Engineer: The target is an FeS cluster biogenesis domain-containing protein from Bacillaceae, possibly a single domain of it. Its site brings together helix, strand and loop residues, with aromatic side chains among charged ones.

The target sequence is: MEMRISEKAVELYKKEMDLVAGDALRLYVRVGGCGSGGFSVGVTKDEPSKKSFIKSKSGIRFFVEEEDFWYLNGMVIDFDEDLNYVTFDNPNLRDVENPNSN

The starting binder, a nanobody numbered sequentially along its chain, is: ELQLVESGGGLVQAGGSLTVSCAASGRIFRILYMEWSRQAPGKERELVAGITRGGLIMYADTVKGRFTISRDNAKNTLYLQMNSLKPEDTAMYYCAAYVYLDEEFKELKRYWGQGTQVTVSG

Predicted complex (target, then binder):
Amino acid sequence: MEMRISEKAVELYKKEMDLVAGDALRLYVRVGGCGSGGFSVGVTKDEPSKKSFIKSKSGIRFFVEEEDFWYLNGMVIDFDEDLNYVTFDNPNLRDVENPNSN
Amino acid sequence: ELQLVESGGGLVQAGGSLTVSCAASGRIFRILYMEWSRQAPGKERELVAGITRGGLIMYADTVKGRFTISRDNAKNTLYLQMNSLKPEDTAMYYCAAYVYLDEEFKELKRYWGQGTQVTVSG
Repeated sequence: MEMRISEKAVELYKKEMDLVAGDALRLYVRVGGCGSGGFSVGVTKDEPSKKSFIKSKSGIRFFVEEEDFWYLNGMVIDFDEDLNYVTFDNPNLRDVENPNSN
Repeated sequence: ELQLVESGGGLVQAGGSLTVSCAASGRIFRILYMEWSRQAPGKERELVAGITRGGLIMYADTVKGRFTISRDNAKNTLYLQMNSLKPEDTAMYYCAAYVYLDEEFKELKRYWGQGTQVTVSG
């Protein structure tokens, strides 16, 4: 399990969710988004289980539970300065359109 | 290692129904997510429906209300019930799964099947 989150994205979350050092944020899979009815990333304050993947950055513990690894593994979480919001991009999910087999 | 085998494809009249299935076999600890995608001749592959281990389901807008995805965790089998079929549903239907092969969650693997052909006439 690997995940990247930019410092600018962390700073936005700290401001918008009033986070302090040591706080934990869960990233999880939810239904919804760009009008297609597809999956997207939800964010909430919570505490990690012992099976979670944890990425600490700028004093905040971002974590993913095992049920969500399929979607969050390889996720790049960044900040779009032009549009002023957090972006989510996962190159691994784009390969789902590849017809390759075993 | 794991194999995914789709079956149940065939020729059906417009307005008809068909169920395709995808059986997973081999060494499997846990299947986290399974999906159906399809590819029509001369078109790009598109996601049709997906279902997580916890039962969260998504459908492409083009099939919502007509197709039903389900999974049988005991049989490691994925199903797609296709109703009110249209000629534009004609495609090769592919199963994919995101799995852990062992209990320690050391490696998340993605597997694809070889596909099953669905042809809708009329």

Analyst: All the structures and outcomes we discuss come from model predictions, not from experiments.

Engineer: What happens with Arg30Asn in the binder's CDR1?

Analyst: Arg30 forms a salt bridge with target Glu66 but also lies near the like-charged target Lys51. Predicted binding is about the same, so the start remains the current lead. Asn30 only grazes Glu66, and binder Thr52 loses contact with target Phe39. Losing an attraction and a repulsion together may roughly cancel out.

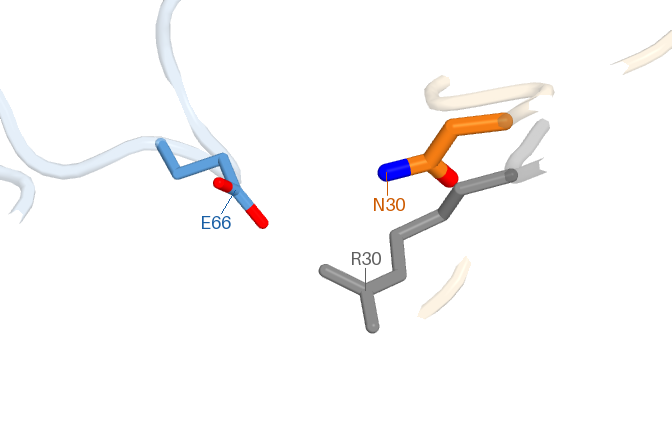
Arg30Asn beside target Glu66, with the old side chain in gray, the new one in orange and the target in blue. Here and below, any dashes link polar atoms that lie close in one sampled model; the text goes by what most predictions agree on, which may be fewer bonds.

Engineer: What about Glu35Ala, Leu56Ile and Phe105Asp together?

Analyst: Glu35 in CDR1 brushes target Val96, Leu56 in CDR2 rests against target Val29, Arg30, Val31 and Phe39, and Phe105 in CDR3 touches target Glu66. This design is a poorer predicted binder. It has no reliable placement on the target. Aspartate near Glu66 could be repelled, but the mutations cannot be separated here.

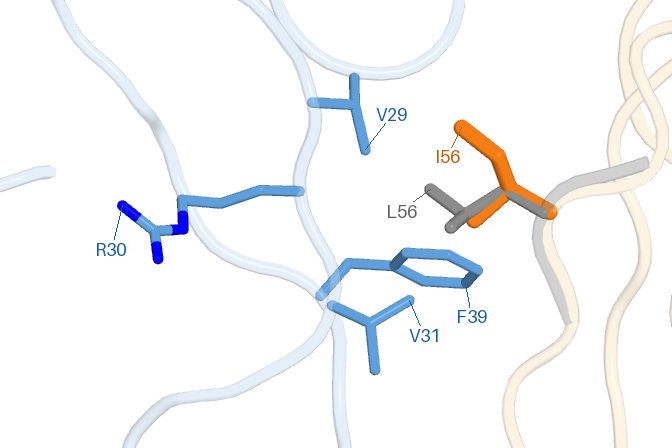
Leu56Ile, overlaid on the earlier design's pose, with target Val29, Arg30, Val31 and Phe39.

Engineer: How does Leu32Ile fare?

Analyst: Leu32, in CDR1, sits against target Trp70. The mutation brings a predicted loss, and the binding pose becomes uncertain. Isoleucine is similarly hydrophobic but branches closer to the backbone, so the fit against the indole ring may depend on shape.

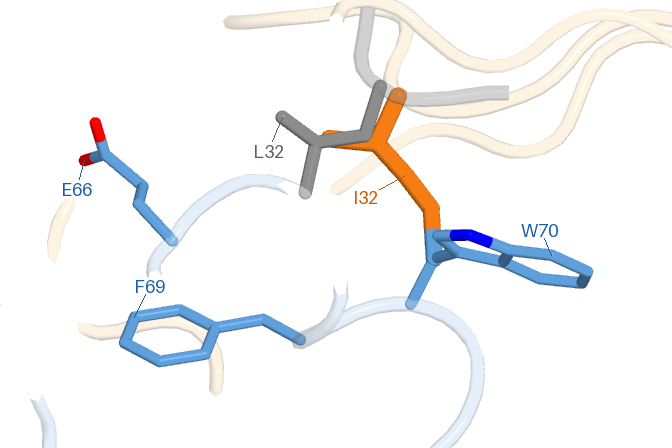
Leu32Ile with target Glu66, Phe69 and Trp70.

Engineer: And its neighbor in CDR1, with Tyr33Arg?

Analyst: Tyr33 contacts the rings of target Phe39 and Trp70. With arginine, the design is predicted to bind far more weakly. No dependable pose emerges, though a flexible, charged side chain is plausibly a bad substitute for a flat ring on this aromatic surface.

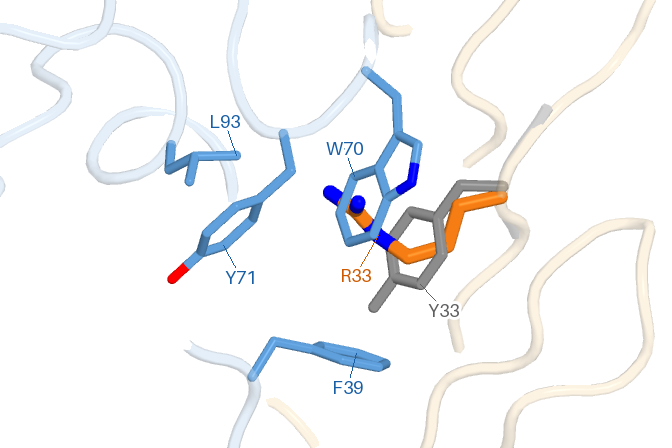
Tyr33Arg, overlaid on the earlier design's pose, with target Phe39, Trp70, Tyr71 and Leu93.

Engineer: What does Arg30Lys do in the binder?

Analyst: It replaces the arginine that pairs with target Glu66 near target Lys51. Predicted binding is essentially unchanged, and the start is still the current lead. Lys30 keeps the salt bridge, while binder Tyr100 loses contact with target Phe69. Since asparagine also serves, this position seems tolerant.

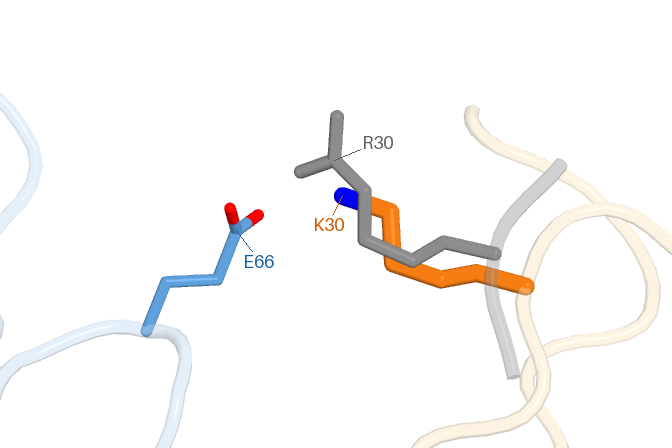
Arg30Lys with target Glu66.

Engineer: What about Tyr33Phe?

Analyst: That removes only the hydroxyl from the ring lying against target Phe39 and Trp70. The result is a poorer predicted binder, without a trustworthy pose. An aromatic ring alone is apparently not enough, although the contacts do not reveal what the hydroxyl contributes.

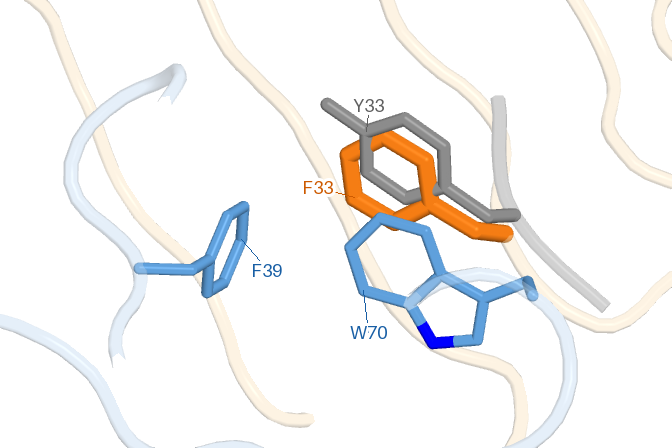
Tyr33Phe with target Phe39 and Trp70.

Engineer: And Tyr33Asn?

Analyst: Here a small amide replaces the tyrosine touching target Phe39 and Trp70. Binding is predicted to be weaker, and the placement is unresolved. Asparagine offers polarity without the ring, and phenylalanine the ring without polarity, which suggests that the position benefits from both.

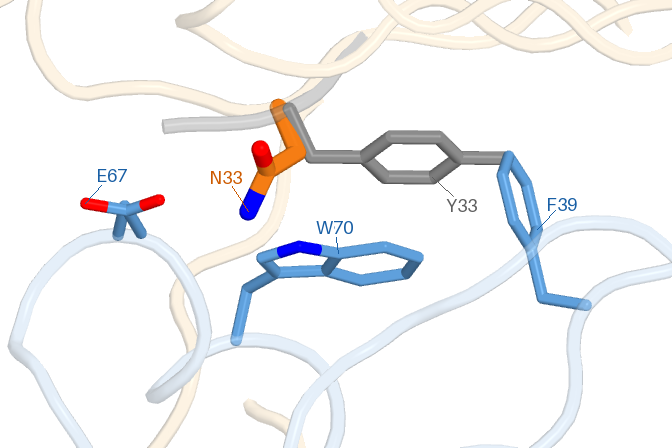
Tyr33Asn, overlaid on the earlier design's pose, with target Phe39, Glu67 and Trp70.

Engineer: How does Glu35Ala do by itself?

Analyst: Glu35 makes only glancing contact with target Val96. Replacing it gives a predicted loss, with no settled pose. So light a contact does not explain that. Glutamate might support the binder's own structure nearby, but this is conjecture.

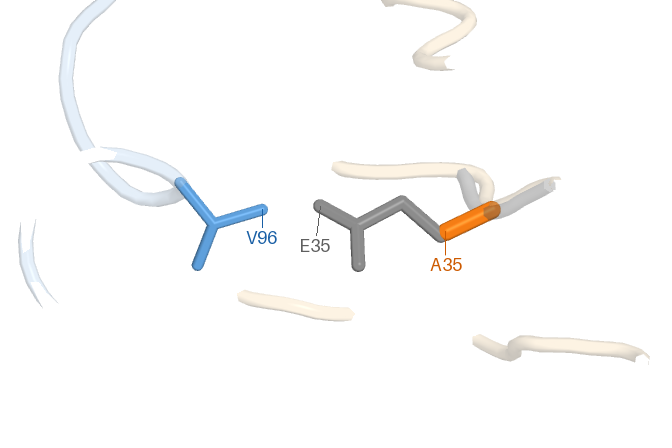
Glu35Ala, overlaid on the earlier design's pose, with target Val96.

Engineer: What comes of Met58Arg in CDR2?

Analyst: Met58 lies over target Gly38 and Phe39. The design is predicted to bind more weakly, and its contacts cannot be assigned reliably. A glycine and a phenyl ring probably offer little to compensate for confining a long, charged side chain.

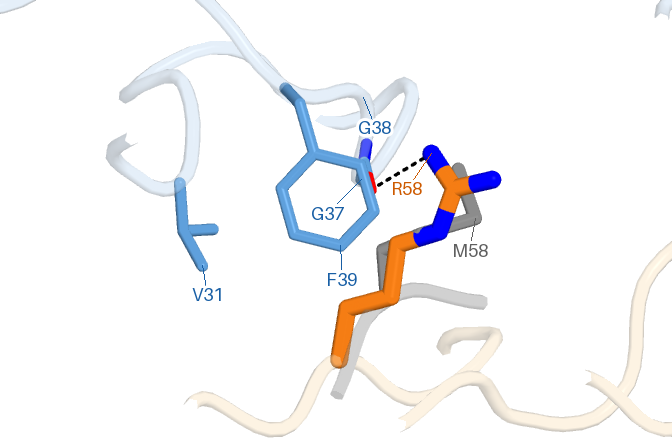
Met58Arg with target Val31, Gly37, Gly38 and Phe39.

Engineer: What about combining Met58Val, Tyr100Leu and Leu108Glu?

Analyst: Met58 again starts on target Gly38 and Phe39. In CDR3, Tyr100 touches target Phe69 and Leu108 touches target Trp70. The combination is predicted to bind more tightly and becomes the current lead.

Val58 keeps methionine's partners and adds target Val31, Leu100 rests against target Glu66, and Glu108 hydrogen-bonds to target Asn73. Elsewhere, binder Phe105 reaches target Lys51, while binder Leu56 gives up target Arg30 and Phe39. Compact, nonpolar valine may suit the surface beside the glycine loop, but no single mutation can take the credit.

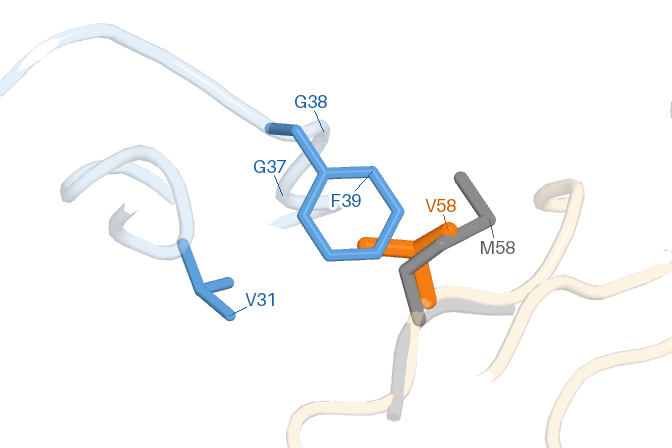
Met58Val with target Val31, Gly37, Gly38 and Phe39.

Engineer: On that design, what does Glu108Leu do?

Analyst: It puts the starting leucine in place of the glutamate bonded to target Asn73. This is a predicted gain, and the current lead now carries Val58, Leu100 and Leu108.

Leu108 nestles against target Phe69 and Asn73, and other CDR3 contacts shift. Binder Lys106 gains a backbone-to-backbone hydrogen bond with target Met1 and contact with target Phe53. Binder Phe105 leaves target Lys51, Glu66 and Phe69, and binder Glu103 comes near the like-charged Glu66. Nonpolar packing beside Phe69 may be worth more than glutamate's hydrogen bond, though the wider rearrangement could also contribute.

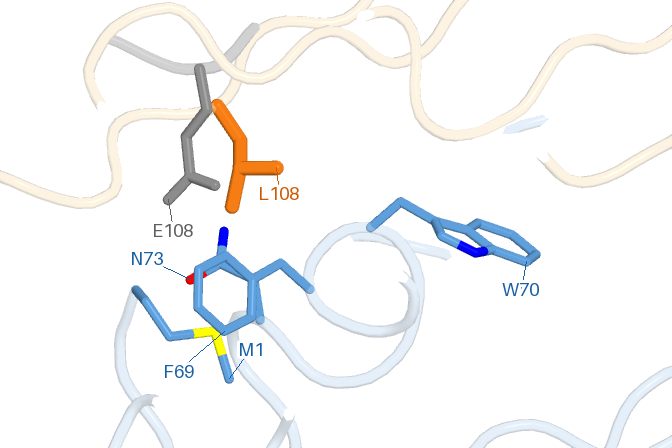
Glu108Leu with target Met1, Phe69, Trp70 and Asn73.

Engineer: What happens with Lys106Val in the same loop?

Analyst: Besides its backbone bond to target Met1, Lys106 lies against that residue and target Phe53 and Phe69. Valine makes a poorer predicted binder, so lysine stays. Val106 retains only Phe69, binder Leu108 loses that same ring, and binder Glu103 is no longer close to target Glu66. Valine's shorter reach may be part of the reason, although the mutation also removes a charge.

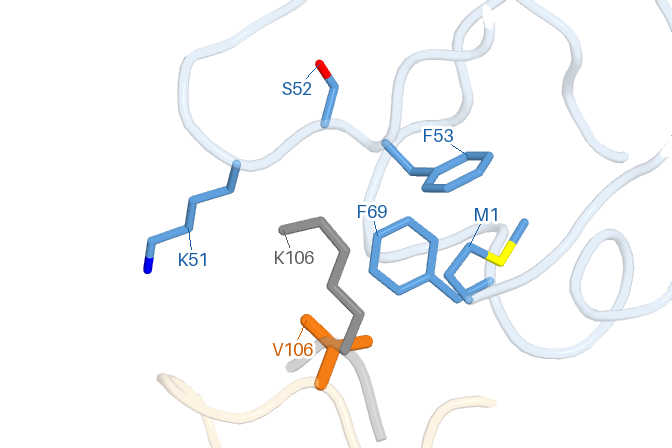
Lys106Val with target Met1, Lys51, Ser52, Phe53 and Phe69.

Engineer: How about Tyr98Ile?

Analyst: Tyr98, in CDR3, contacts target Trp70 and Val96. The isoleucine design is a better predicted binder and takes over as the current lead. Ile98 keeps Trp70 but not Val96, which binder Trp112 in the framework also stops touching. A smaller aliphatic side chain may fit more comfortably beside the indole, but the contacts alone do not account for the gain.

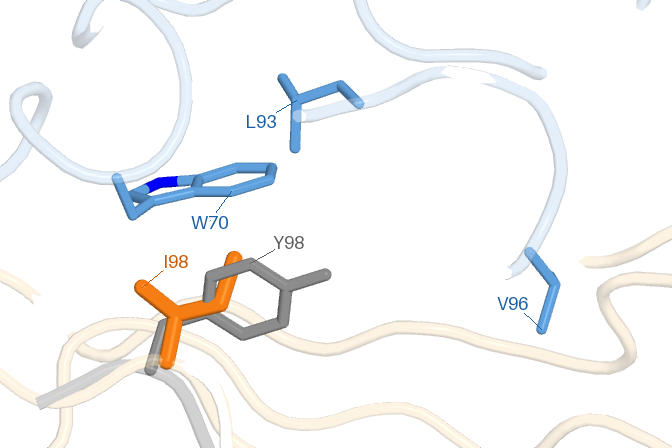
Tyr98Ile with target Trp70, Leu93 and Val96.

Engineer: And Thr52Met in CDR2?

Analyst: Thr52 sits against target Phe39 and Trp70. The predicted loss is large, and threonine is kept. The binder adopts a different pose, in which Met52 touches target Val29, Val31 and Trp70. The longer side chain probably cannot fit in threonine's space without displacing the binder.

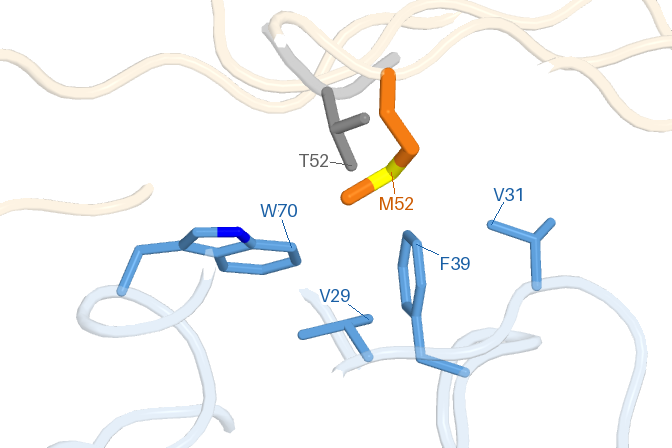
Thr52Met with target Val29, Val31, Phe39 and Trp70.

Engineer: What does Lys106Leu give?

Analyst: Lys106 has its backbone bond to target Met1 and its packing against target Met1, Phe53 and Phe69. With leucine, the design is predicted to bind more weakly, so the current lead stands. Leu106 preserves all those contacts, which therefore do not explain the loss. Both valine and leucine remove a positive charge and some flexibility, and either property might matter.

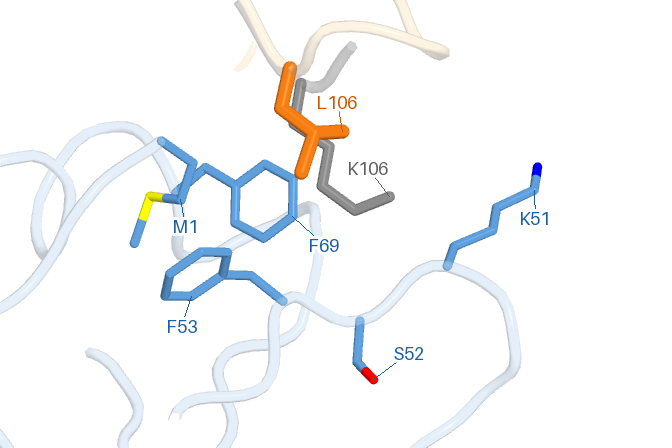
Lys106Leu with target Met1, Lys51, Ser52, Phe53 and Phe69.

Engineer: What about Tyr33Met, Leu56Trp and Leu100Gly together?

Analyst: Tyr33 contacts target Phe39 and Trp70, Leu56 contacts target Val29 and Val31, and Leu100 contacts target Glu66. This design is a far poorer predicted binder and is set aside. It yields no credible pose. Losing Tyr33 is a likely contributor, given the other replacements there, but bulky tryptophan could crowd the valines and glycine could loosen CDR3.

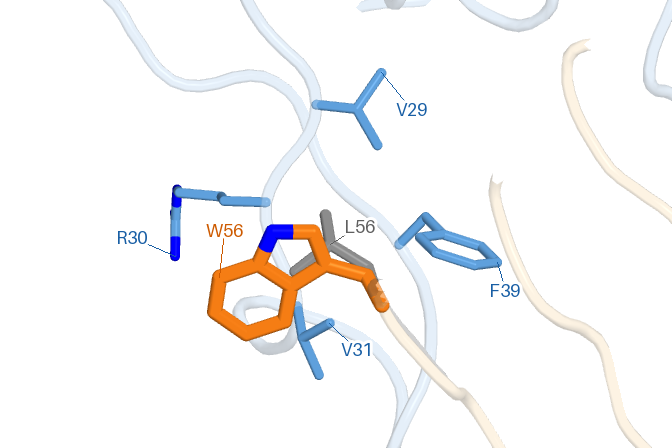
Leu56Trp, overlaid on the earlier design's pose, with target Val29, Arg30, Val31 and Phe39.

Engineer: Which design ranks highest overall?

Analyst: The one that differs from the start by Met58Val, Tyr98Ile and Tyr100Leu. It is predicted to bind far more tightly than the start, and its interface is modelled with confidence.

Its sequence is: ELQLVESGGGLVQAGGSLTVSCAASGRIFRILYMEWSRQAPGKERELVAGITRGGLIVYADTVKGRFTISRDNAKNTLYLQMNSLKPEDTAMYYCAAIVLLDEEFKELKRYWGQGTQVTVSG

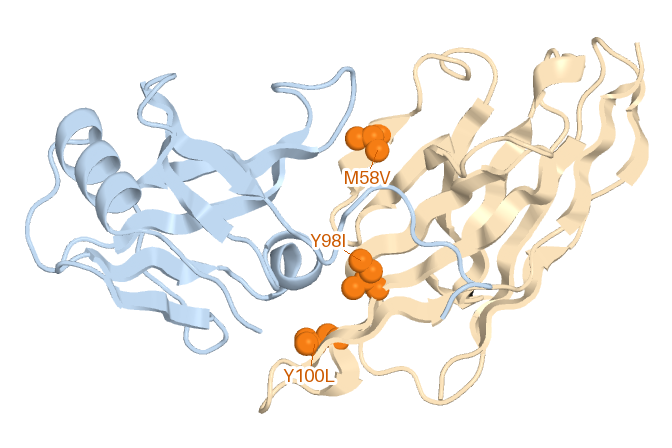
The whole final complex, with the target in pale blue, the binder in pale orange and the side chains that differ from the start as orange spheres.

Engineer: So what does this target want from a binder?

Analyst: The predictions favor closely fitted packing around target Trp70 and Phe39. Binder Leu32, Ile98 and Leu108 meet Trp70, while Tyr33 and Thr52 touch both rings. Tyrosine is preferred at 33 even over phenylalanine, leucine over isoleucine at 32, threonine over the longer methionine at 52, and isoleucine over tyrosine at 98.

Beside that core, binder Leu56 and Val58 cover the target's strand valines and glycine loop, and Leu100 meets target Glu66, though Val58 and Leu100 are supported only as a pair. Near target Phe69, the predictions favor nonpolar leucine over glutamate at binder position 108, and lysine at 106, whose backbone bonds to target Met1. Binder Glu103 forms a salt bridge with target Lys51, as binder Arg30 does with Glu66, but position 30 also accepts lysine or asparagine.

They argue against replacing binder Tyr33, adding bulk at 52, placing arginine at 58, swapping Lys106 for an aliphatic residue, or trimming Glu35 to alanine, however little it appears to touch.